User: The target is (4S)-4-hydroxy-5-phosphonooxypentane-2,3-dione isomerase.

Target sequence: MYAVTVRFEINPETADAFLDLMRQNARASVRDEPGCHQFDVCTDADRPGEVFLYEIYDDRAAFEAHLTTAHFISFEAASAPFVSDKQVQCFARVDQ

Starting nanobody, numbered sequentially along its chain: QVQLVESGGGLVQAGGSLRLSCAASGSNFRILLMGWYRQAPGKQRELVAVISNKGSTYYADSVEGRSTISSDNAKNTVYLQLSSLKPEDTAVYYCNAYGYDYANEHNLKQYWGQGTQVTVSS

Here is the predicted structure of the unmutated complex.
């Protein structure tokens, strides 16, 4: 298993629009990518400008395939105006 | 670090064509995606086109049929051919890349160029 974490800083005033786009990307990732097993979208009402993703893939190649999908590229294009910071970390080992 | 340098911008009349280039240079890195965004004055930055290291392409609806993205992977360079240009295509065009830094393969990084101006006169 290969884990990916993403931390977004977004504009709180447009968070609902960002989250609608993110949920579409998350659902498409699990539905349409054989190598994507989990895609959690995490939020906290006390921190409305923060979104955290927890993603699980078969391996690094499966994550790289995700980056070339139409749903990921569409998400990146539509979400760009809402994002002030994005940090991506990858983990090659997952103890479950 | 990766440095992206755009070229090929300029002034062109409506109906004309331009070819933009973006060359990636720097330390050891592996680029997965390269592409182009644009930003007109007072507007939000928008995607134009993207190409993967495996040749898969994506185009925004606004330029589909009027643009071609291609790459020379040996040179870490992408090209955007724009044709049938319209005044609404006037913008700063930014090169963008997603890739891994050699020293930190666990961090996916996004890189931006400084932009090249495209101006389409009527």
């Amino acid at each position: 298993m290969y884990a990916v974490t993403v931390r977004f800083e977004i504009n709180p005033e447009t968070a609902d629009a960002f989250l609608d786009l993110m949920r579409q990307n998350a659902r498409a990732s699990v539905r349409d990518e054989p190598g994507c097993h989990q895609f959690d979208v995490c939020t906290d009402a006390d921190r409305p400008g923060e979104v955290f993703l927890y993603e699980i893939y078969d391996d690094r190649a499966a994550f790289e395939a995700h980056l070339t999908t139409a749903h990921f590229i569409s998400f990146e294009a539509a979400s760009a105006p809402f994002v002030s910071d994005k940090q991506v970390q990858c983990f090659a080992r997952v103890d479950q | 670090q990766v440095q992206l340098v755009e070229s090929g911008g300029g002034l062109v009349q409506a109906g004309g064509s331009l070819r933009l280039s973006c060359a990636a240079s720097g330390s050891n890195f592996r680029i997965l995606l390269m592409g182009w965004y644009r930003q007109a004055p007072g507007k939000q930055r928008e995607l134009v086109a993207v190409i993967s290291n495996k040749g898969s392409t994506y185009y925004a609806d606004s330029v589909e049929g009027r643009s071609t993205i291609s790459s020379d992977n040996a040179k870490n360079t992408v090209y955007l051919q724009l044709s049938s240009l319209k005044p609404e295509d006037t913008a700063v065009y930014y090169c963008n890349a997603y890739g891994y830094d050699y020293a930190n393969e666990h961090n996916l990084k996004q890189y931006w160029g400084q932009g090249t101006q495209v101006t389409v006169s009527s």

Advisor: All structures and binding effects discussed here are computed, not measured.

User: In the first trial, is the nanobody with Y98L and Y100W predicted to bind better, worse or the same?

Advisor: Better. In CDR3, Y100 rests against target R60, while the larger W100 also reaches F63, E64 and C90 and hydrogen-bonds to E64. That may outweigh L98 losing tyrosine's hydrogen bonds to target E76 and K86. This variant becomes the template for further edits.

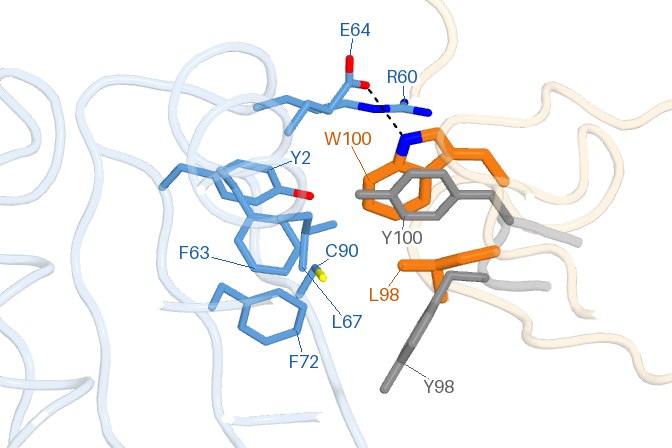
Y100W and Y98L, old side chains gray and new orange, with target R60, F63, E64, L67 and C90 in blue. Here and below, any dashes link polar atoms that lie close in one sampled model; the text follows the consensus of the predictions, so the two can differ.

User: Would dropping Y58I, N107Q, K109Y and Q110D mean missing a better binder?

Advisor: Yes, predicted binding improves, so all four enter the template. D110 gains a salt bridge to target K86, despite nearby E76. In CDR2, I58 gives up tyrosine's packing against target I73 and S74, and the pose shifts, bringing framework Y37 onto target I73 and A77. No single edit can take the credit.

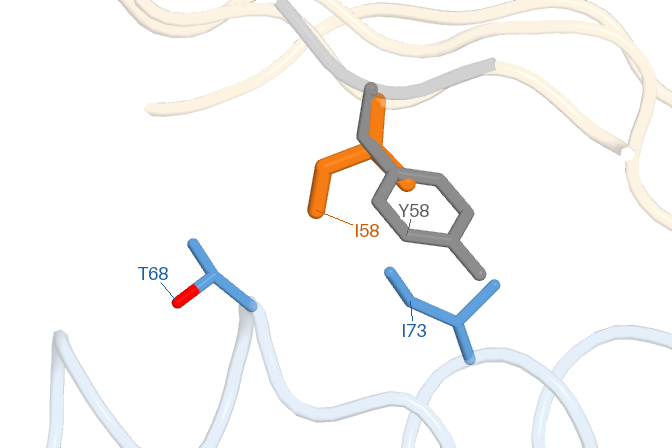
Y58I near target T68 and I73, with the old binder laid onto the new pose.

User: Classify binding with L33S, I58M, Q107L and L108I as increased, decreased or unchanged.

Advisor: Greatly decreased, by prediction. The template's L108 nestles against target F63, L67 and V88, but the variant cannot be placed reliably, so its contacts offer no explanation.

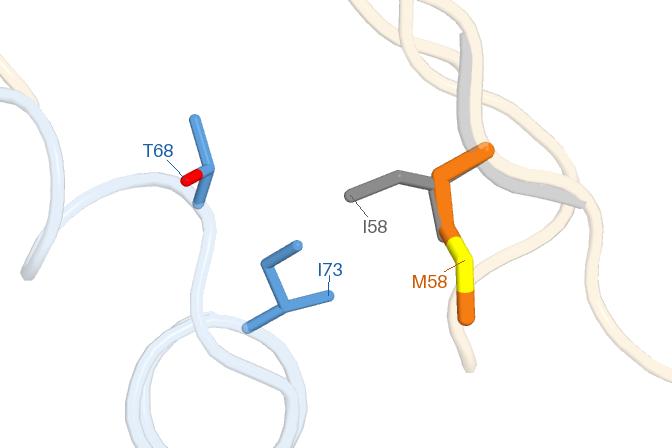
I58M near target T68 and I73, with the variant laid onto the earlier pose.

User: Is L32S with L33D better, worse or the same as the template?

Advisor: Far worse in the predictions. In CDR1, residue 32 moves from target E64 to L67 as the pose shifts. D33 puts a charge near hydrophobic target L67, F72 and I73, where shedding water is probably costly.

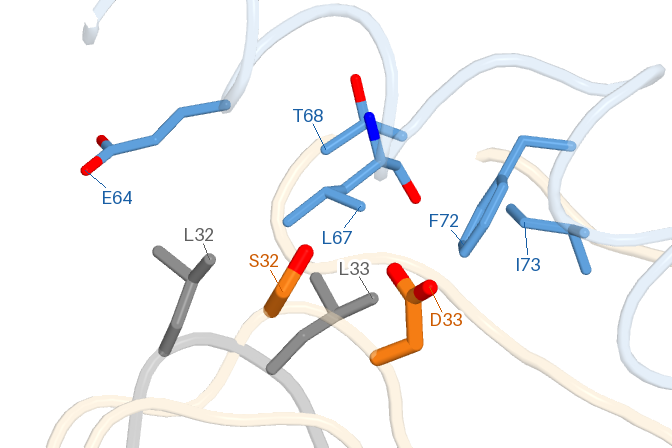
L32S and L33D with target E64, L67, T68, F72 and I73.

User: I'm tempted to skip I58N with H106F. Would I miss an improvement?

Advisor: No, predicted binding declines. N58 loses isoleucine's light contact with target T68 and I73, and binder W100 no longer packs against target E64. F106 keeps the backbone hydrogen bond to target C90.

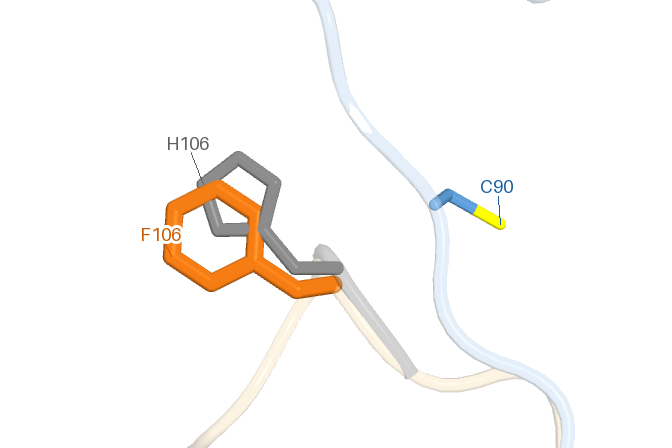
H106F beside target C90.

User: How would you classify the effect of L98D, A103S, E105P and H106N?

Advisor: Sharply decreased predicted binding. L98 lies against target L67 and F72, whereas D98 loses both and brings a negative charge near target E76, a plausible penalty. P105 also forfeits a salt bridge to target R60.

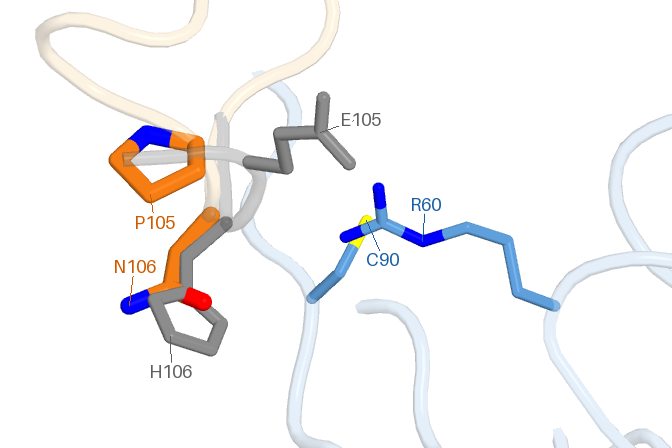
H106N and E105P with target R60 and C90.

User: How does I58V with L98G compare with the template?

Advisor: It is predicted to be far worse. V58 gains packing against target A70 and I73 in a shifted pose, but G98 has no side chain to cover target L67 and F72, which may be the greater loss.

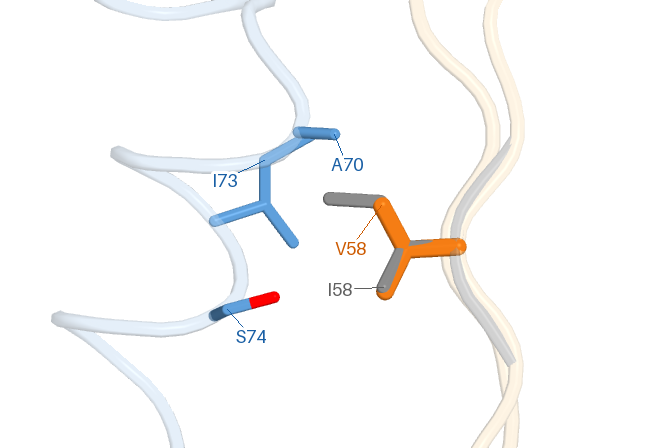
I58V near target A70, I73 and S74, with the old binder laid onto the new pose.

User: Would leaving out Y102R with L108M cost me a better binder?

Advisor: Yes, the pair is predicted to bind better and joins the template. The contacts don't show why. M108 keeps leucine's contacts with target F63, L67 and V88, and neither residue at binder position 102 touches the target consistently.

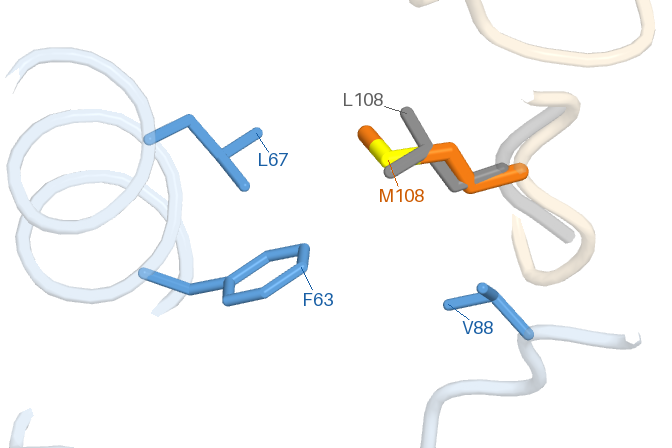
L108M with target F63, L67 and V88.

User: Is binding increased, decreased or unchanged by L32V, L98D, W100K and D110S?

Advisor: Greatly decreased, as modelled. K100 forms a salt bridge to target E64 but lacks tryptophan's broad packing. D98 again sits near target E76, S110 loses the bridge to target K86, and V32 loses its contact. The pose shifts, and any of these could contribute.

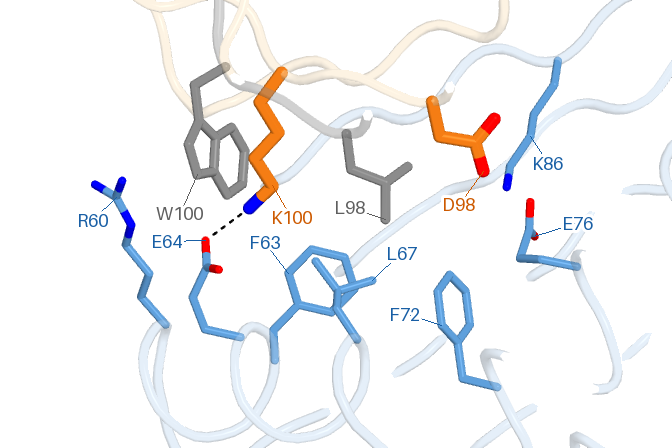
W100K and L98D with target R60, F63, E64, L67, F72 and E76.

User: Is S56T with H106N better, worse or the same?

Advisor: About the same by prediction, so the template stays. Binder position 56 makes no lasting contact either way. N106 adds packing against target C90 and keeps the backbone bond there, which needs no particular side chain.

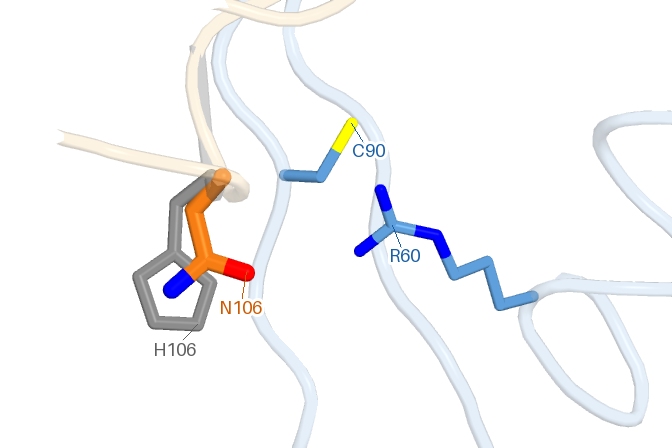
H106N with target R60 and C90.

User: If I drop L32S, N96T, W100Y and E105Q, am I missing a better binder?

Advisor: No, expected binding falls steeply. Y100 retains target R60 but loses tryptophan's contacts with F63, C90 and E64, and S32 only grazes E64. A hydrogen bond from Q105 to target R60 apparently cannot compensate.

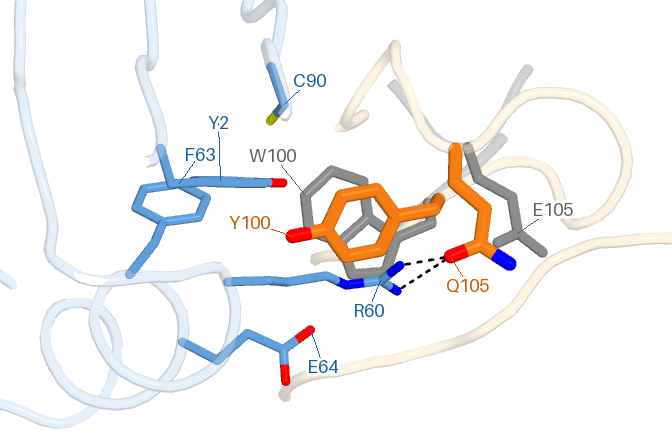
W100Y and E105Q with target R60, F63, E64 and C90.

User: Classify the trial with R30Y, V50L, N96T and M108L.

Advisor: Predicted binding is greatly decreased. L50 presses more closely on target I73, but L108 lacks the backbone bond to target V88, and binder L98 and D110 lose packing against target F72 and K86, respectively. The damage seems spread across the interface.

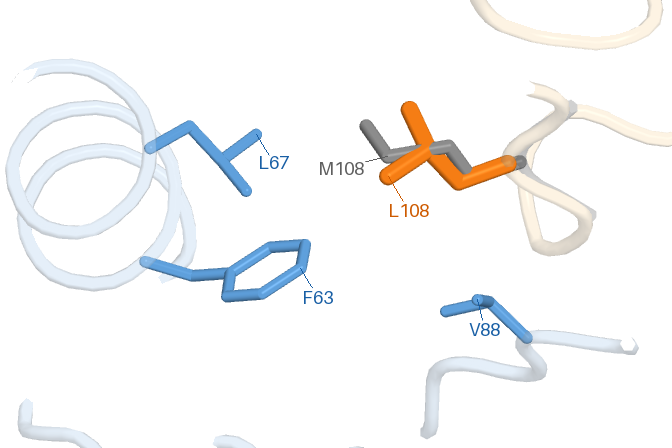
M108L with target F63, L67 and V88.

User: Do R30K, L33F, H106T and Q107L make binding better, worse or the same?

Advisor: About the same, as computed, so none is kept. F33 gains packing against target L67 and T68, while binder L98 loses its own with L67. L107 trades a hydrogen bond to target V88 for contact with Q89. Gains and losses may cancel.

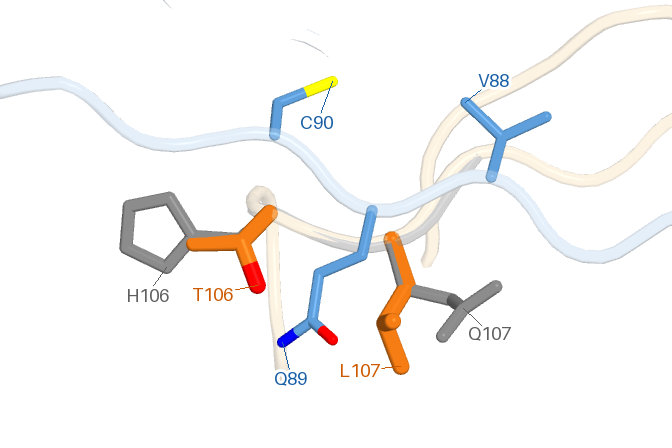
H106T and Q107L with target V88, Q89 and C90.

User: Would discarding H106N with M108L mean missing an improvement?

Advisor: No, predicted binding is about the same, and the template stands. The backbone bonds to target C90 and V88 both survive, though L108 loses contact with target L67. Leucine and methionine both appear acceptable here.

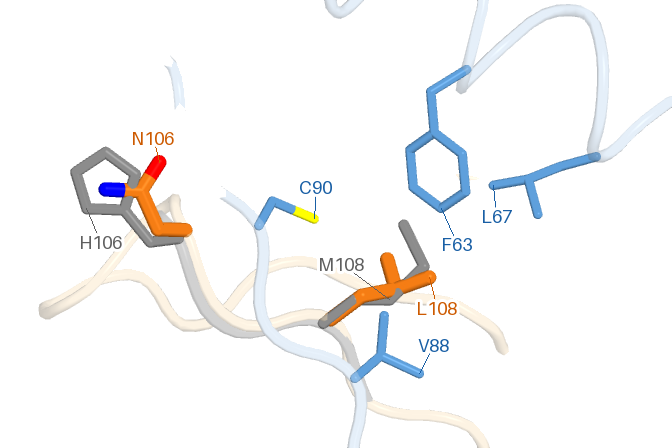
M108L and H106N with target F63, L67, V88 and C90.

User: Do F29A, W100Y, H106G and M108L increase binding, decrease it or leave it unchanged?

Advisor: They greatly decrease it in the predictions. Y100 hydrogen-bonds to target E64 but misses F63 and C90, again suggesting that the larger ring matters. G106 keeps its backbone bond, though glycine may loosen the loop.

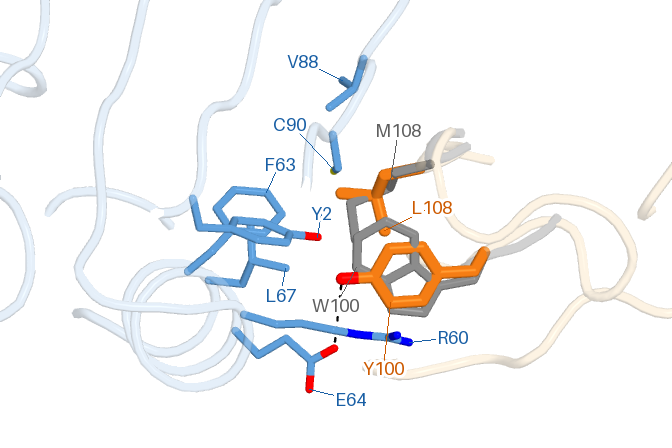
W100Y and M108L with target R60, F63, E64, V88 and C90.

User: Is the variant with G99L, E105P, Q107I and M108L better, worse or the same?

Advisor: Better by prediction, and it becomes the template. P105 and L108 preserve backbone bonds with target R60 and V88, and binder W100 regains packing against target E64. I107 loses a hydrogen bond, and L99 makes no stable contact. Replacing glycine and adding proline might stiffen CDR3, but neither edit is isolated.

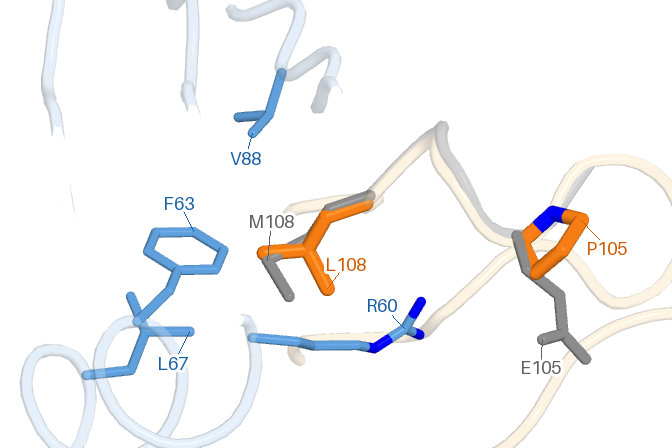
M108L and E105P with target R60, F63, L67 and V88.

User: I'm tempted to drop I58R with W100D. Would I lose a better binder?

Advisor: No, modelled binding declines. R58 hydrogen-bonds to the backbone of target T68, and D100 forms a salt bridge with target R60, but these probably cannot replace tryptophan's packing.

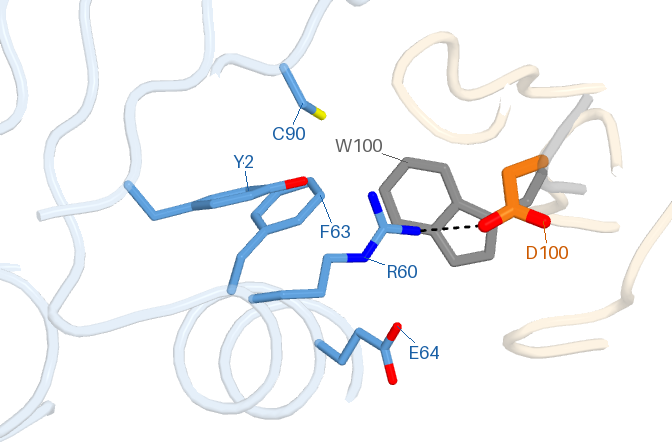
W100D with target R60, F63, E64 and C90.

User: Classify the effect of W100Q with I107Y.

Advisor: Greatly decreased predicted binding. Q100 keeps the hydrogen bond to target E64 but none of the ring's packing, suggesting that the bond alone is insufficient. Y107 also loses a light contact with target V88.

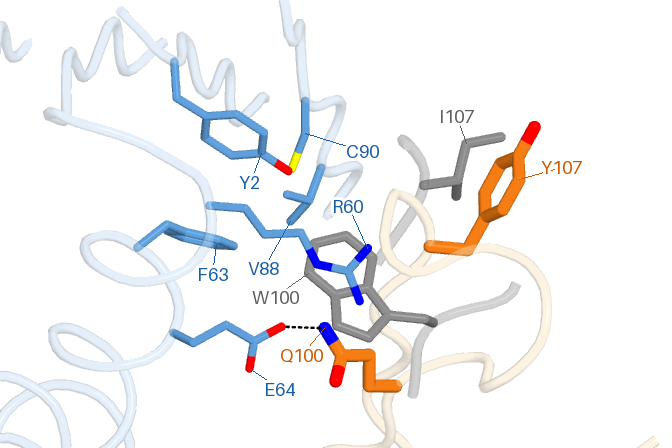
W100Q and I107Y with target R60, F63, E64, V88 and C90.

User: Which design is best overall, and what does this target want?

Advisor: The best carries Y58I, Y98L, G99L, Y100W, Y102R, E105P, N107I, K109Y and Q110D, and is predicted to bind far better than the start, with a confidently modelled interface.

Final sequence: QVQLVESGGGLVQAGGSLRLSCAASGSNFRILLMGWYRQAPGKQRELVAVISNKGSTIYADSVEGRSTISSDNAKNTVYLQLSSLKPEDTAVYYCNALLWDRANPHILYDYWGQGTQVTVSS

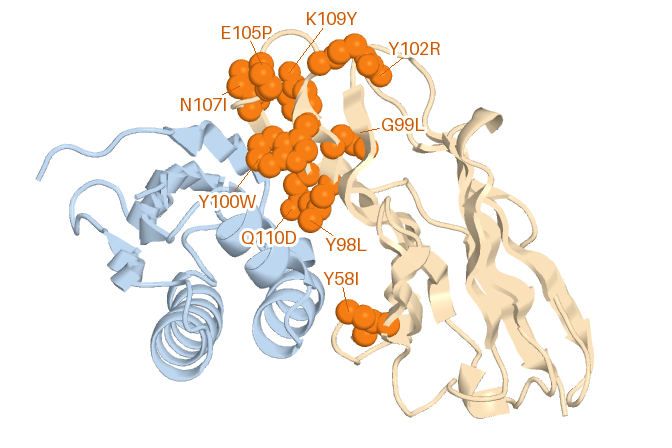
The final complex, target pale blue and binder pale orange, with side chains that differ from the start as orange spheres.

The predictions favor an interface led by CDR3, although edits always come in groups, so individual roles are inferred. They favor tryptophan at 100 against target R60, F63, E64 and C90, leucine at 98 by target L67, leucine or methionine at 108 against target F63 and V88, and aspartate at 110 opposite target K86. Binder position 106 bonds to target C90 through its backbone and tolerates histidine, asparagine or threonine. Framework Y37, R45, L47 and W112 add packing along the target helix from I73 to A80.

They disfavor replacing binder W100, even with residues offering salt bridges, as well as aspartate or glycine at 98 and small or polar replacements for binder L32 and L33.